# Fitting a nanobody to an acidic patch on an SH3 domain

How do you grip a surface that sets negatively charged loops beside greasy strands? Its carboxylates give up water reluctantly, while its hydrophobic side chains prefer to be covered. This is the problem posed by a site on an SH3 domain-containing protein from Agathobaculum desmolans.

Target sequence: MIQHYYPPAPPLTATVDTDGGAVPLRRTPDISAPVTAHAADGEALTVLNRSAGWLHVCSCGRDGYIPTDFIVLNY

Starting nanobody (VHH): QVQLVESGGGLVQAEGSLRLSCLVSGDLFSISRLGWYRQAPGKQREFVARIDSFGTIAYADSVRGRFTISKDNSKKTLYLQMGSLQPEDTAVYYCRLVYLRAYWGQGTQVTVSS

This is the structural model for those sequences.
Amino acid sequence: MIQHYYPPAPPLTATVDTDGGAVPLRRTPDISAPVTAHAADGEALTVLNRSAGWLHVCSCGRDGYIPTDFIVLNY
Amino acid sequence: QVQLVESGGGLVQAEGSLRLSCLVSGDLFSISRLGWYRQAPGKQREFVARIDSFGTIAYADSVRGRFTISKDNSKKTLYLQMGSLQPEDTAVYYCRLVYLRAYWGQGTQVTVSS
Repeated sequence: MIQHYYPPAPPLTATVDTDGGAVPLRRTPDISAPVTAHAADGEALTVLNRSAGWLHVCSCGRDGYIPTDFIVLNY
Repeated sequence: QVQLVESGGGLVQAEGSLRLSCLVSGDLFSISRLGWYRQAPGKQREFVARIDSFGTIAYADSVRGRFTISKDNSKKTLYLQMGSLQPEDTAVYYCRLVYLRAYWGQGTQVTVSS
């Protein structure tokens, strides 16, 4: 059963979860899009928004899209 | 609730083979990064193999060429075919699923005797 109580807003941050490598941040939410930056395993990211299978994130003045399967939301 | 259940572990002679399975409940299987990890006694957990939601596969150097990861979306099952097993492969093997959270199975013991 789905719980009806939710705390205010979900976490605004996420942690990069890879197996020791970097993951590209892309200009658009597309696997073929140009890479604009890289995020390291364990790096904390600010979540800007979510787009079907991707998160728009930023860190250290960089922003881009990362697949949801390479991040874990911080609670 | 997502649950991961590993099976297929056991005792095997060196140079032998095993196939591990991980059955995933729920609807996250096809959209998630899936992987195998292992932990030998007294050592930290280490990455073995993964397959992401795009189908991209990666292996740890120590298992490349000997182990094969695959999945069957219709059965919601992740596999690890382990060949040419050696005593150093002895560990508890864990299935992991990542989709906004990390989910772990209970682990299955693999013991390789000389």

All structures and binding outcomes here are computational predictions, not assay results. Residues are numbered sequentially along each chain, without an antibody numbering scheme.

Initially, the binder's three variable loops, CDR1 to CDR3, and part of its framework meet a surface that includes target Asp17, Asp19, Asp69, Phe70 and Leu73. Every mutation is in the binder, and each mutant is built from and compared with the best design so far, which changes only when mutations are carried forward.

## 1. Positions 33 and 53

What happens when p.Arg33Tyr in CDR1 and p.Ser53Trp in CDR2 introduce aromatic rings?

Result: Computed binding goes down sharply. Arg33 had formed a salt bridge with target Asp17 and hydrogen bonds to the target backbone at Asp17 and Asp69, while Ser53 hydrogen-bonded to target Asp69. The mutant cannot be placed reliably, so its contacts are unknown.

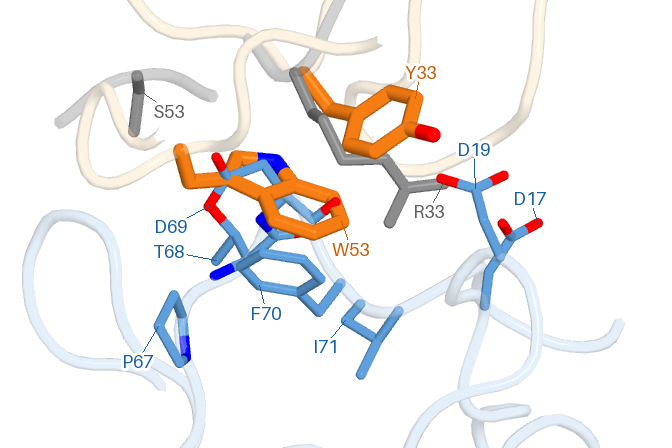
Mutations p.Arg33Tyr and p.Ser53Trp are overlaid on the earlier pose, with old side chains gray, new ones orange and target residues, including Asp17 and Asp69, blue. Here and below, any dashes link polar atoms that lie close in one sampled model; some don't hold up in repeat predictions, and the text doesn't count them.

## 2. Positions 33 and 50

How does p.Arg33Tyr fare alongside p.Arg50Gly in CDR2?

Result: Predicted binding is much weaker. Binder Arg50 had paired with target Asp19, as Arg33 did with target Asp17. No dependable complex emerges, but removing positive charge opposite an acidic loop is a plausible cause.

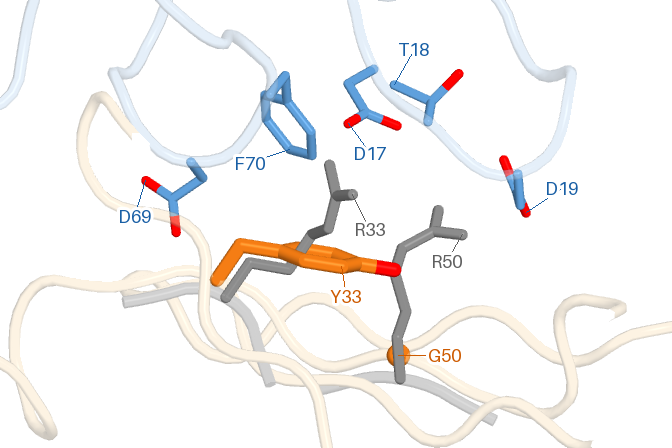
Mutations p.Arg33Tyr and p.Arg50Gly appear with target Asp17, Asp19 and Asp69.

## 3. Positions 96 and 99

What do p.Arg96Ser and p.Tyr99Pro do in CDR3?

Result: The pair is predicted to be severely damaging. It removes the side chains that formed a salt bridge with target Asp17 and a hydrogen bond with target Arg50, respectively. Proline may also distort the loop, though the mutant's placement is too uncertain to tell.

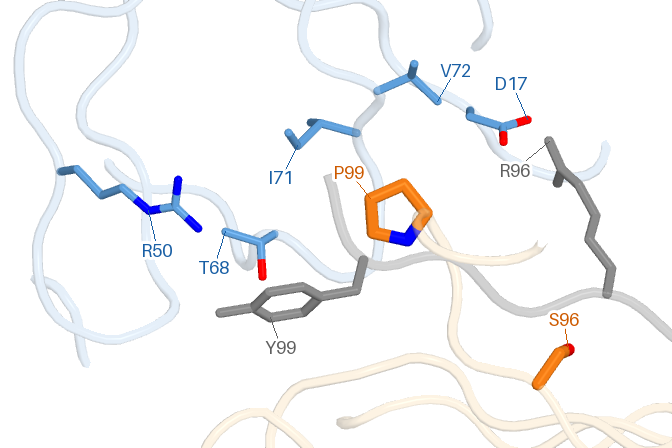
Target Asp17, Arg50 and Thr68 accompany p.Arg96Ser and p.Tyr99Pro.

## 4. Positions 52 and 53

What if CDR2 takes neutral amides through p.Asp52Asn and p.Ser53Asn?

Result: Computed binding drops steeply, leaving no trustworthy arrangement. Asp52 had rested on target Phe70, close to the like charge of target Asp69. Any relief from that repulsion may be outweighed by disturbing Ser53's hydrogen bonds to the same aspartate.

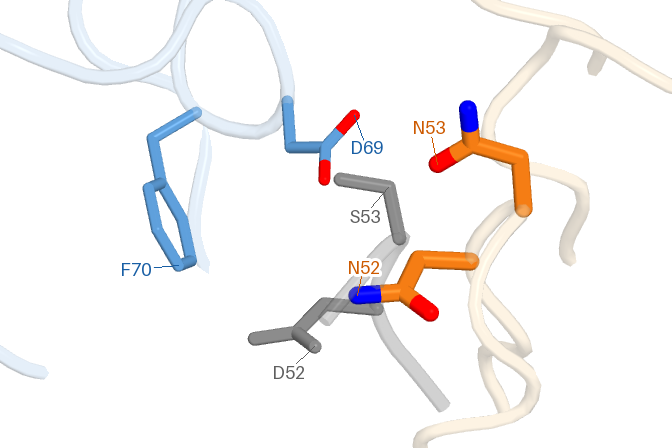
Mutations p.Asp52Asn and p.Ser53Asn are shown with target Asp69 and Phe70.

## 5. Position 32

How does CDR1 respond to p.Ser32Tyr alone?

Result: Predicted binding is far weaker. Ser32 only grazed target Asp69, and the mutant has no reliable geometry, so the contacts do not explain the loss. Perhaps there is no room for a ring.

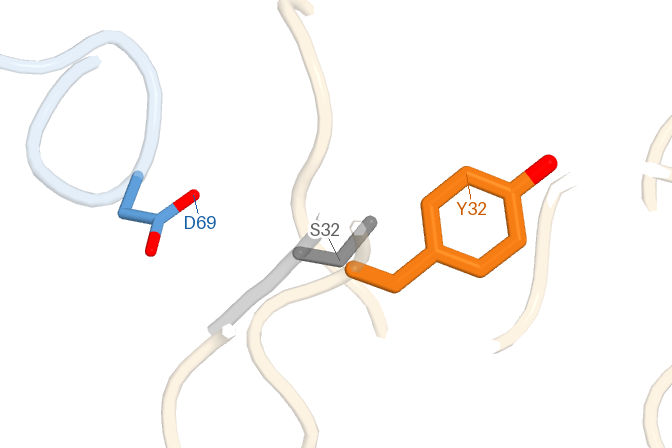
Mutation p.Ser32Tyr is drawn with target Asp69.

## 6. Positions 52 and 98

What follows from p.Asp52Tyr in CDR2 plus p.Val98Thr in CDR3?

Result: Computed binding goes down. Tyrosine replaces a charge near target Asp69 with bulk, while threonine adds polarity where Val98 brushed target Ile71 and Val72. Either could be responsible, and the new contacts remain unresolved.

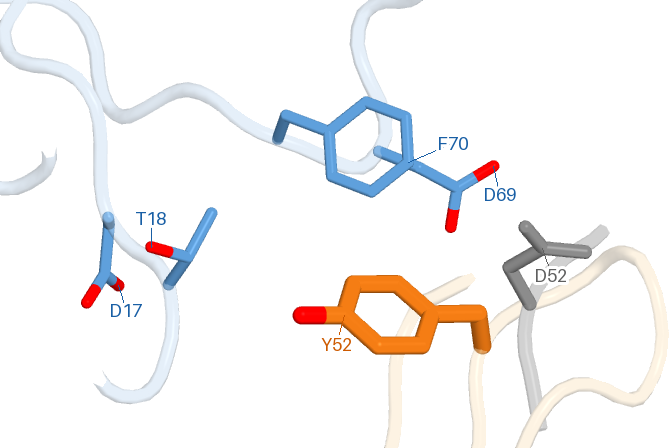
Target Asp69 and Phe70 appear with p.Asp52Tyr.

## 7. Position 33

What does p.Arg33Leu do on its own?

Result: It is predicted to be highly damaging, with no convincing fit. Leucine might still lean on target Phe70, as arginine did, but its side chain offers neither salt bridges nor hydrogen bonds. This isolated change suggests that arginine's charged tip matters.

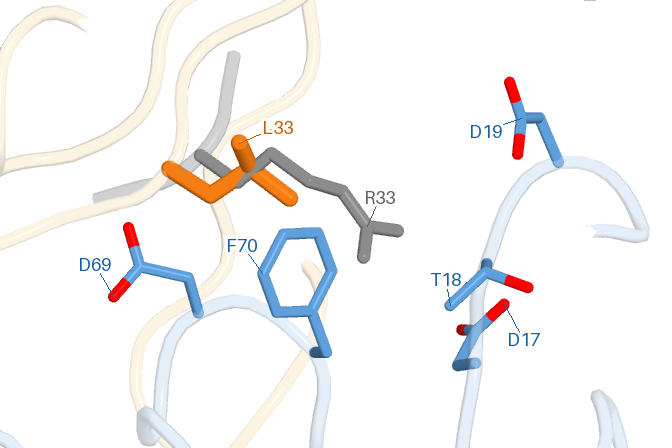
Mutation p.Arg33Leu is shown with target Asp17, Asp69 and Phe70.

## 8. Positions 34 and 101

What happens with p.Leu34Val in CDR1 and p.Arg101Asn in CDR3?

Result: Computed binding goes up, and both mutations are carried forward. Position 34 makes no lasting target contact before or after. Arg101 had lain against target Tyr75, whereas Asn101 skims target Ile71 and Val72.

Elsewhere, Arg33 gains a salt bridge with target Asp19, Tyr99 settles against target Thr68, and Asp52 is no longer close to target Asp69. The benefit may therefore be indirect, and neither mutation can be credited alone.

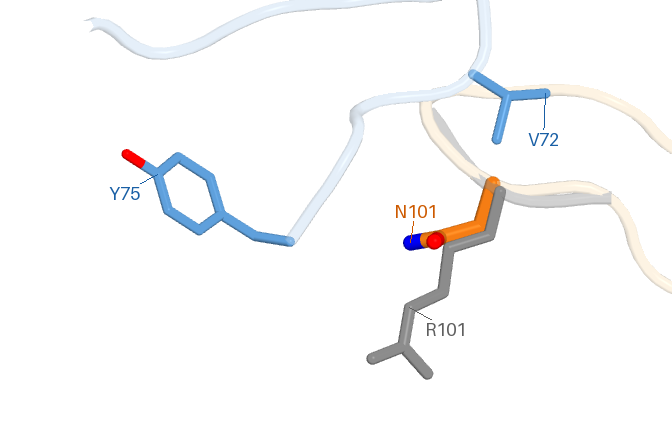
Mutation p.Arg101Asn appears with target Val72 and Tyr75.

## 9. Positions 54 and 100

What if p.Phe54Ile removes an aromatic side chain from CDR2 while p.Leu100Trp adds one to CDR3?

Result: Predicted binding is much weaker, and the complex is poorly defined. Phe54 had nestled against target Ile31, Trp54 and Pro67, and Leu100 against target Leu55, Thr68, Ile71 and Leu73. Both replacements are hydrophobic, so shape probably matters in at least one patch.

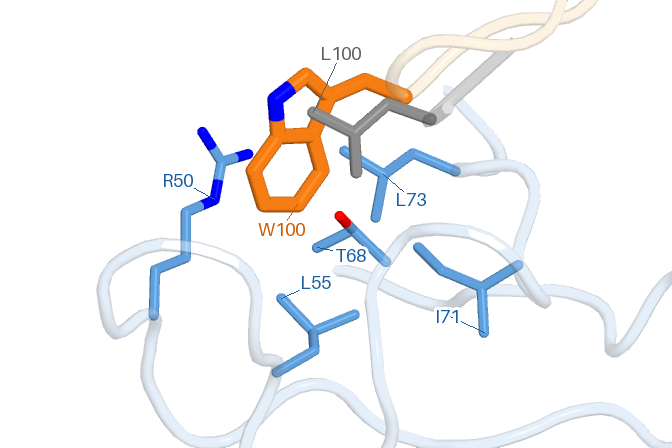
Target Leu55, Ile71 and Leu73 are drawn with p.Leu100Trp.

## 10. Position 99

How does a negative charge in CDR3, from p.Tyr99Asp, fare?

Result: The mutation is predicted to be advantageous and is kept. Tyrosine had rested against target Thr68, whereas aspartate hydrogen-bonds to it. Neighbouring Leu100 trades packing against target Ile71 for a backbone hydrogen bond with it. A well-placed acceptor can apparently justify a negative charge even at an acidic site.

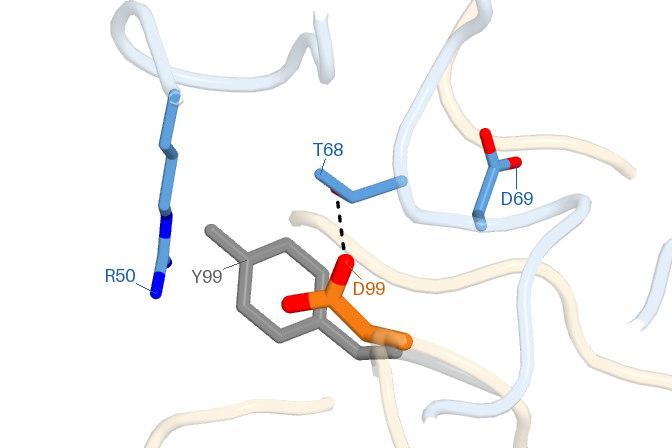
Mutation p.Tyr99Asp is shown with target Arg50, Thr68 and Asp69.

## 11. Positions 33 and 100

What do the beta-branched side chains of p.Arg33Val and p.Leu100Ile bring?

Result: Computed binding falls a long way, with no credible placement. Valine cannot reproduce Arg33's salt bridges to target Asp17 and Asp19. Isoleucine might also disturb Leu100's backbone pairing with target Thr68, Ile71 and Leu73, but losing arginine could suffice.

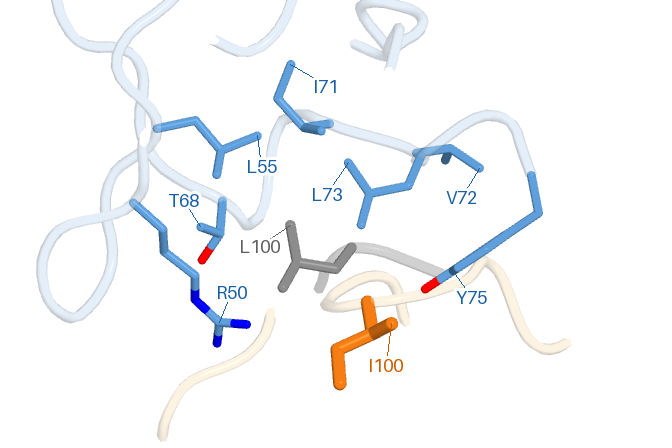
Mutation p.Leu100Ile is overlaid on the earlier pose with target Leu55, Thr68, Ile71 and Leu73.

## 12. Positions 33 and 98

What if p.Arg33Ser shortens one side chain while p.Val98Ile enlarges another?

Result: Predicted binding is far weaker. Ser33 hydrogen-bonds to target Asp69, and Ile98 touches target Asp17 as well as Asp69. However, Arg33's salt bridges vanish, as does the one between binder Arg50 and target Asp19. The new contacts seem a poor exchange for charge pairing.

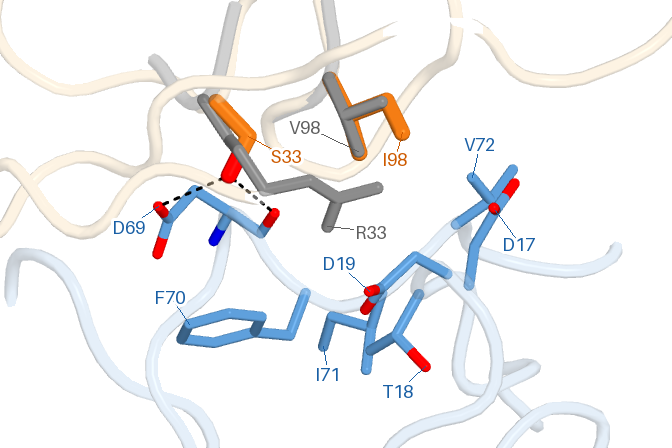
Target Asp17, Asp19 and Asp69 accompany p.Arg33Ser and p.Val98Ile.

## 13. Positions 32 and 53

What follows from p.Ser32Ala in CDR1 with p.Ser53Arg in CDR2?

Result: Predicted binding is stronger, and both mutations join the best design so far. Ala32, like serine, scarcely meets target Asp69. Arg53 gives up serine's side-chain hydrogen bond to that residue but keeps the backbone one, and it hydrogen-bonds to target Thr68 and the backbone of target Gly53. Binder Arg50 also gains a hydrogen bond to the target backbone at Thr18. Arginine's reach is a plausible explanation, although alanine's share is not isolated.

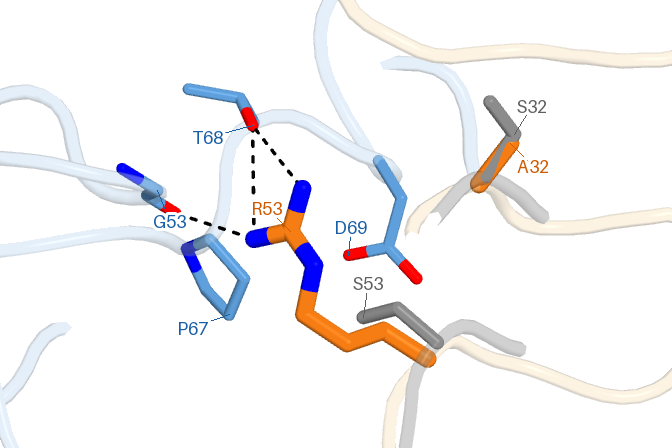
Mutations p.Ser32Ala and p.Ser53Arg appear with target Gly53, Thr68 and Asp69.

## 14. Position 99

What does p.Asp99Tyr do in this new background?

Result: Computed binding goes down sharply. Tyrosine still touches target Thr68 but loses the hydrogen bond, and Leu100 loses its backbone bond to target Ile71. This mirrors mutant 10, suggesting that aspartate helps align CDR3 with the target strand.

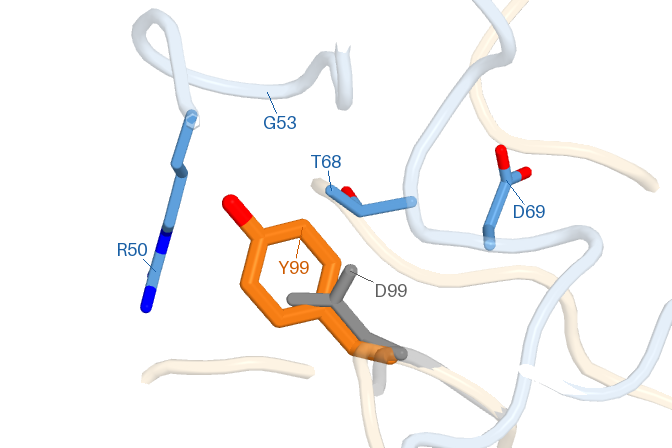
Mutation p.Asp99Tyr is drawn with target Arg50 and Thr68.

## 15. Position 98

How does CDR3 respond to p.Val98Tyr?

Result: The change is predicted to be severely damaging. Val98 made only glancing contact with target Asp69, Ile71 and Val72. Crowding by the larger ring is possible, but there is no dependable structure to show it.

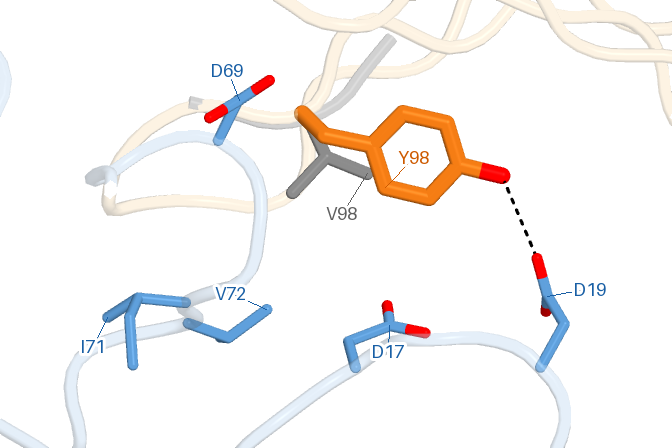
Target Asp69, Ile71 and Val72 appear with p.Val98Tyr.

## 16. Positions 31 and 99

What happens when p.Ile31Ala in CDR1 accompanies p.Asp99Thr?

Result: Predicted binding is weaker. Binder position 31 remains at the fringe of target Asp69. Thr99 does not retain the hydrogen bond to target Thr68, and binder Arg50 loses its bond to target Thr18. Polarity alone may be insufficient at 99, though alanine could contribute to the loss.

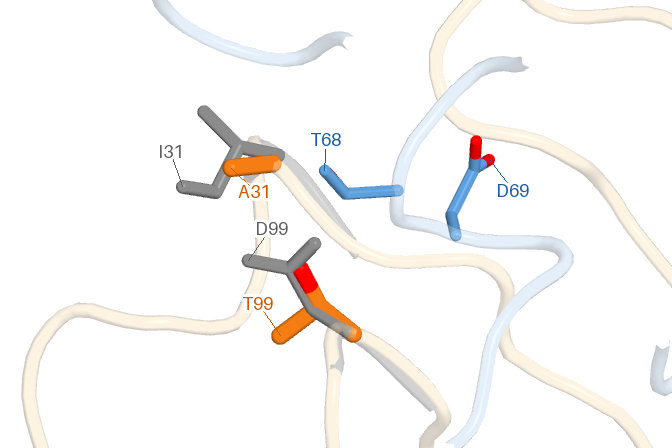
Mutations p.Ile31Ala and p.Asp99Thr are shown with target Thr68 and Asp69.

## 17. Positions 99 and 101

What do p.Asp99Gln and p.Asn101Tyr do together in CDR3?

Result: Computed binding goes down. Gln99 lets go of target Thr68, while Tyr101 replaces asparagine's hydrogen bond to target Tyr75 with packing against target Leu73 and Tyr75. The binder shifts: Arg53 gains a salt bridge with target Asp69, but Arg33 loses its bridge to target Asp19 and its bond to the backbone of target Asp17. The losses apparently outweigh the gains.

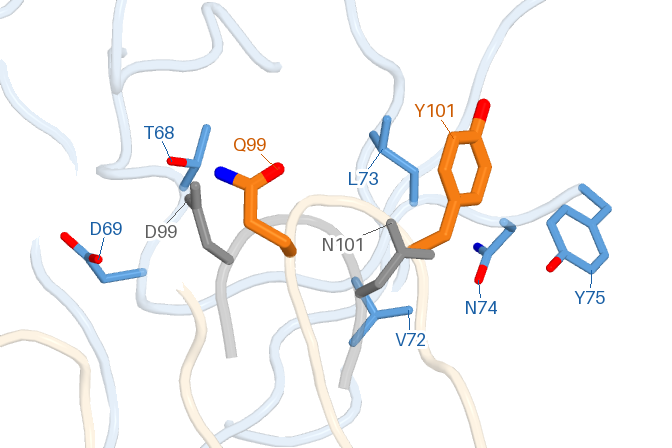
Target Thr68, Leu73 and Tyr75 accompany p.Asp99Gln and p.Asn101Tyr.

## What this target wants

The best design overall is mutant 13, carrying p.Ser32Ala, p.Leu34Val, p.Ser53Arg, p.Tyr99Asp and p.Arg101Asn. Its predicted binding is much stronger than the starting nanobody's, and its interface is modelled with confidence.

Final sequence: QVQLVESGGGLVQAEGSLRLSCLVSGDLFSIARVGWYRQAPGKQREFVARIDRFGTIAYADSVRGRFTISKDNSKKTLYLQMGSLQPEDTAVYYCRLVDLNAYWGQGTQVTVSS

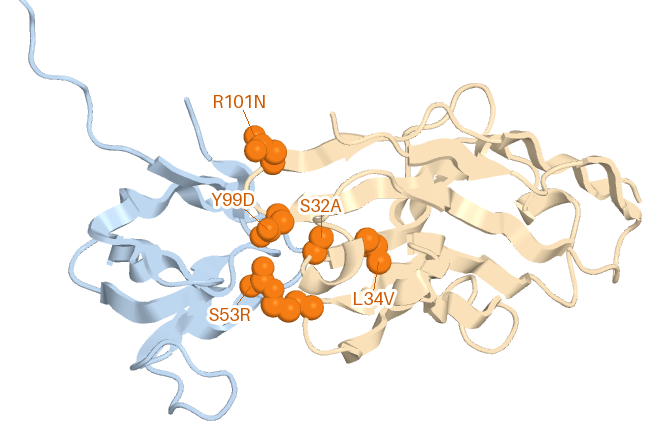
The whole final complex shows the target in pale blue and the binder in pale orange, with side chains that differ from the start as orange spheres.

The predictions favor positive charge facing target Asp17 and Asp19, supplied by binder Arg33, Arg50 and Arg96, with framework Tyr37 and Phe47 also meeting Asp19. The evidence is clearest for Arg33, since the other two arginines are replaced only alongside another mutation.

Around target Thr68, they favor well-placed hydrogen bonds, from aspartate at binder position 99 and probably arginine at 53. Binder Phe54 and Leu100 cover the hydrophobic patches, and Leu100 also pairs its backbone with the target's.

The predictions argue against stripping arginines from opposite the acidic loop, reshaping both hydrophobic anchors at once, or giving up Asp99's hydrogen bond. They also favor keeping binder positions 32 and 98 small: although both hardly touch the target, tyrosine at either sharply lowers computed binding.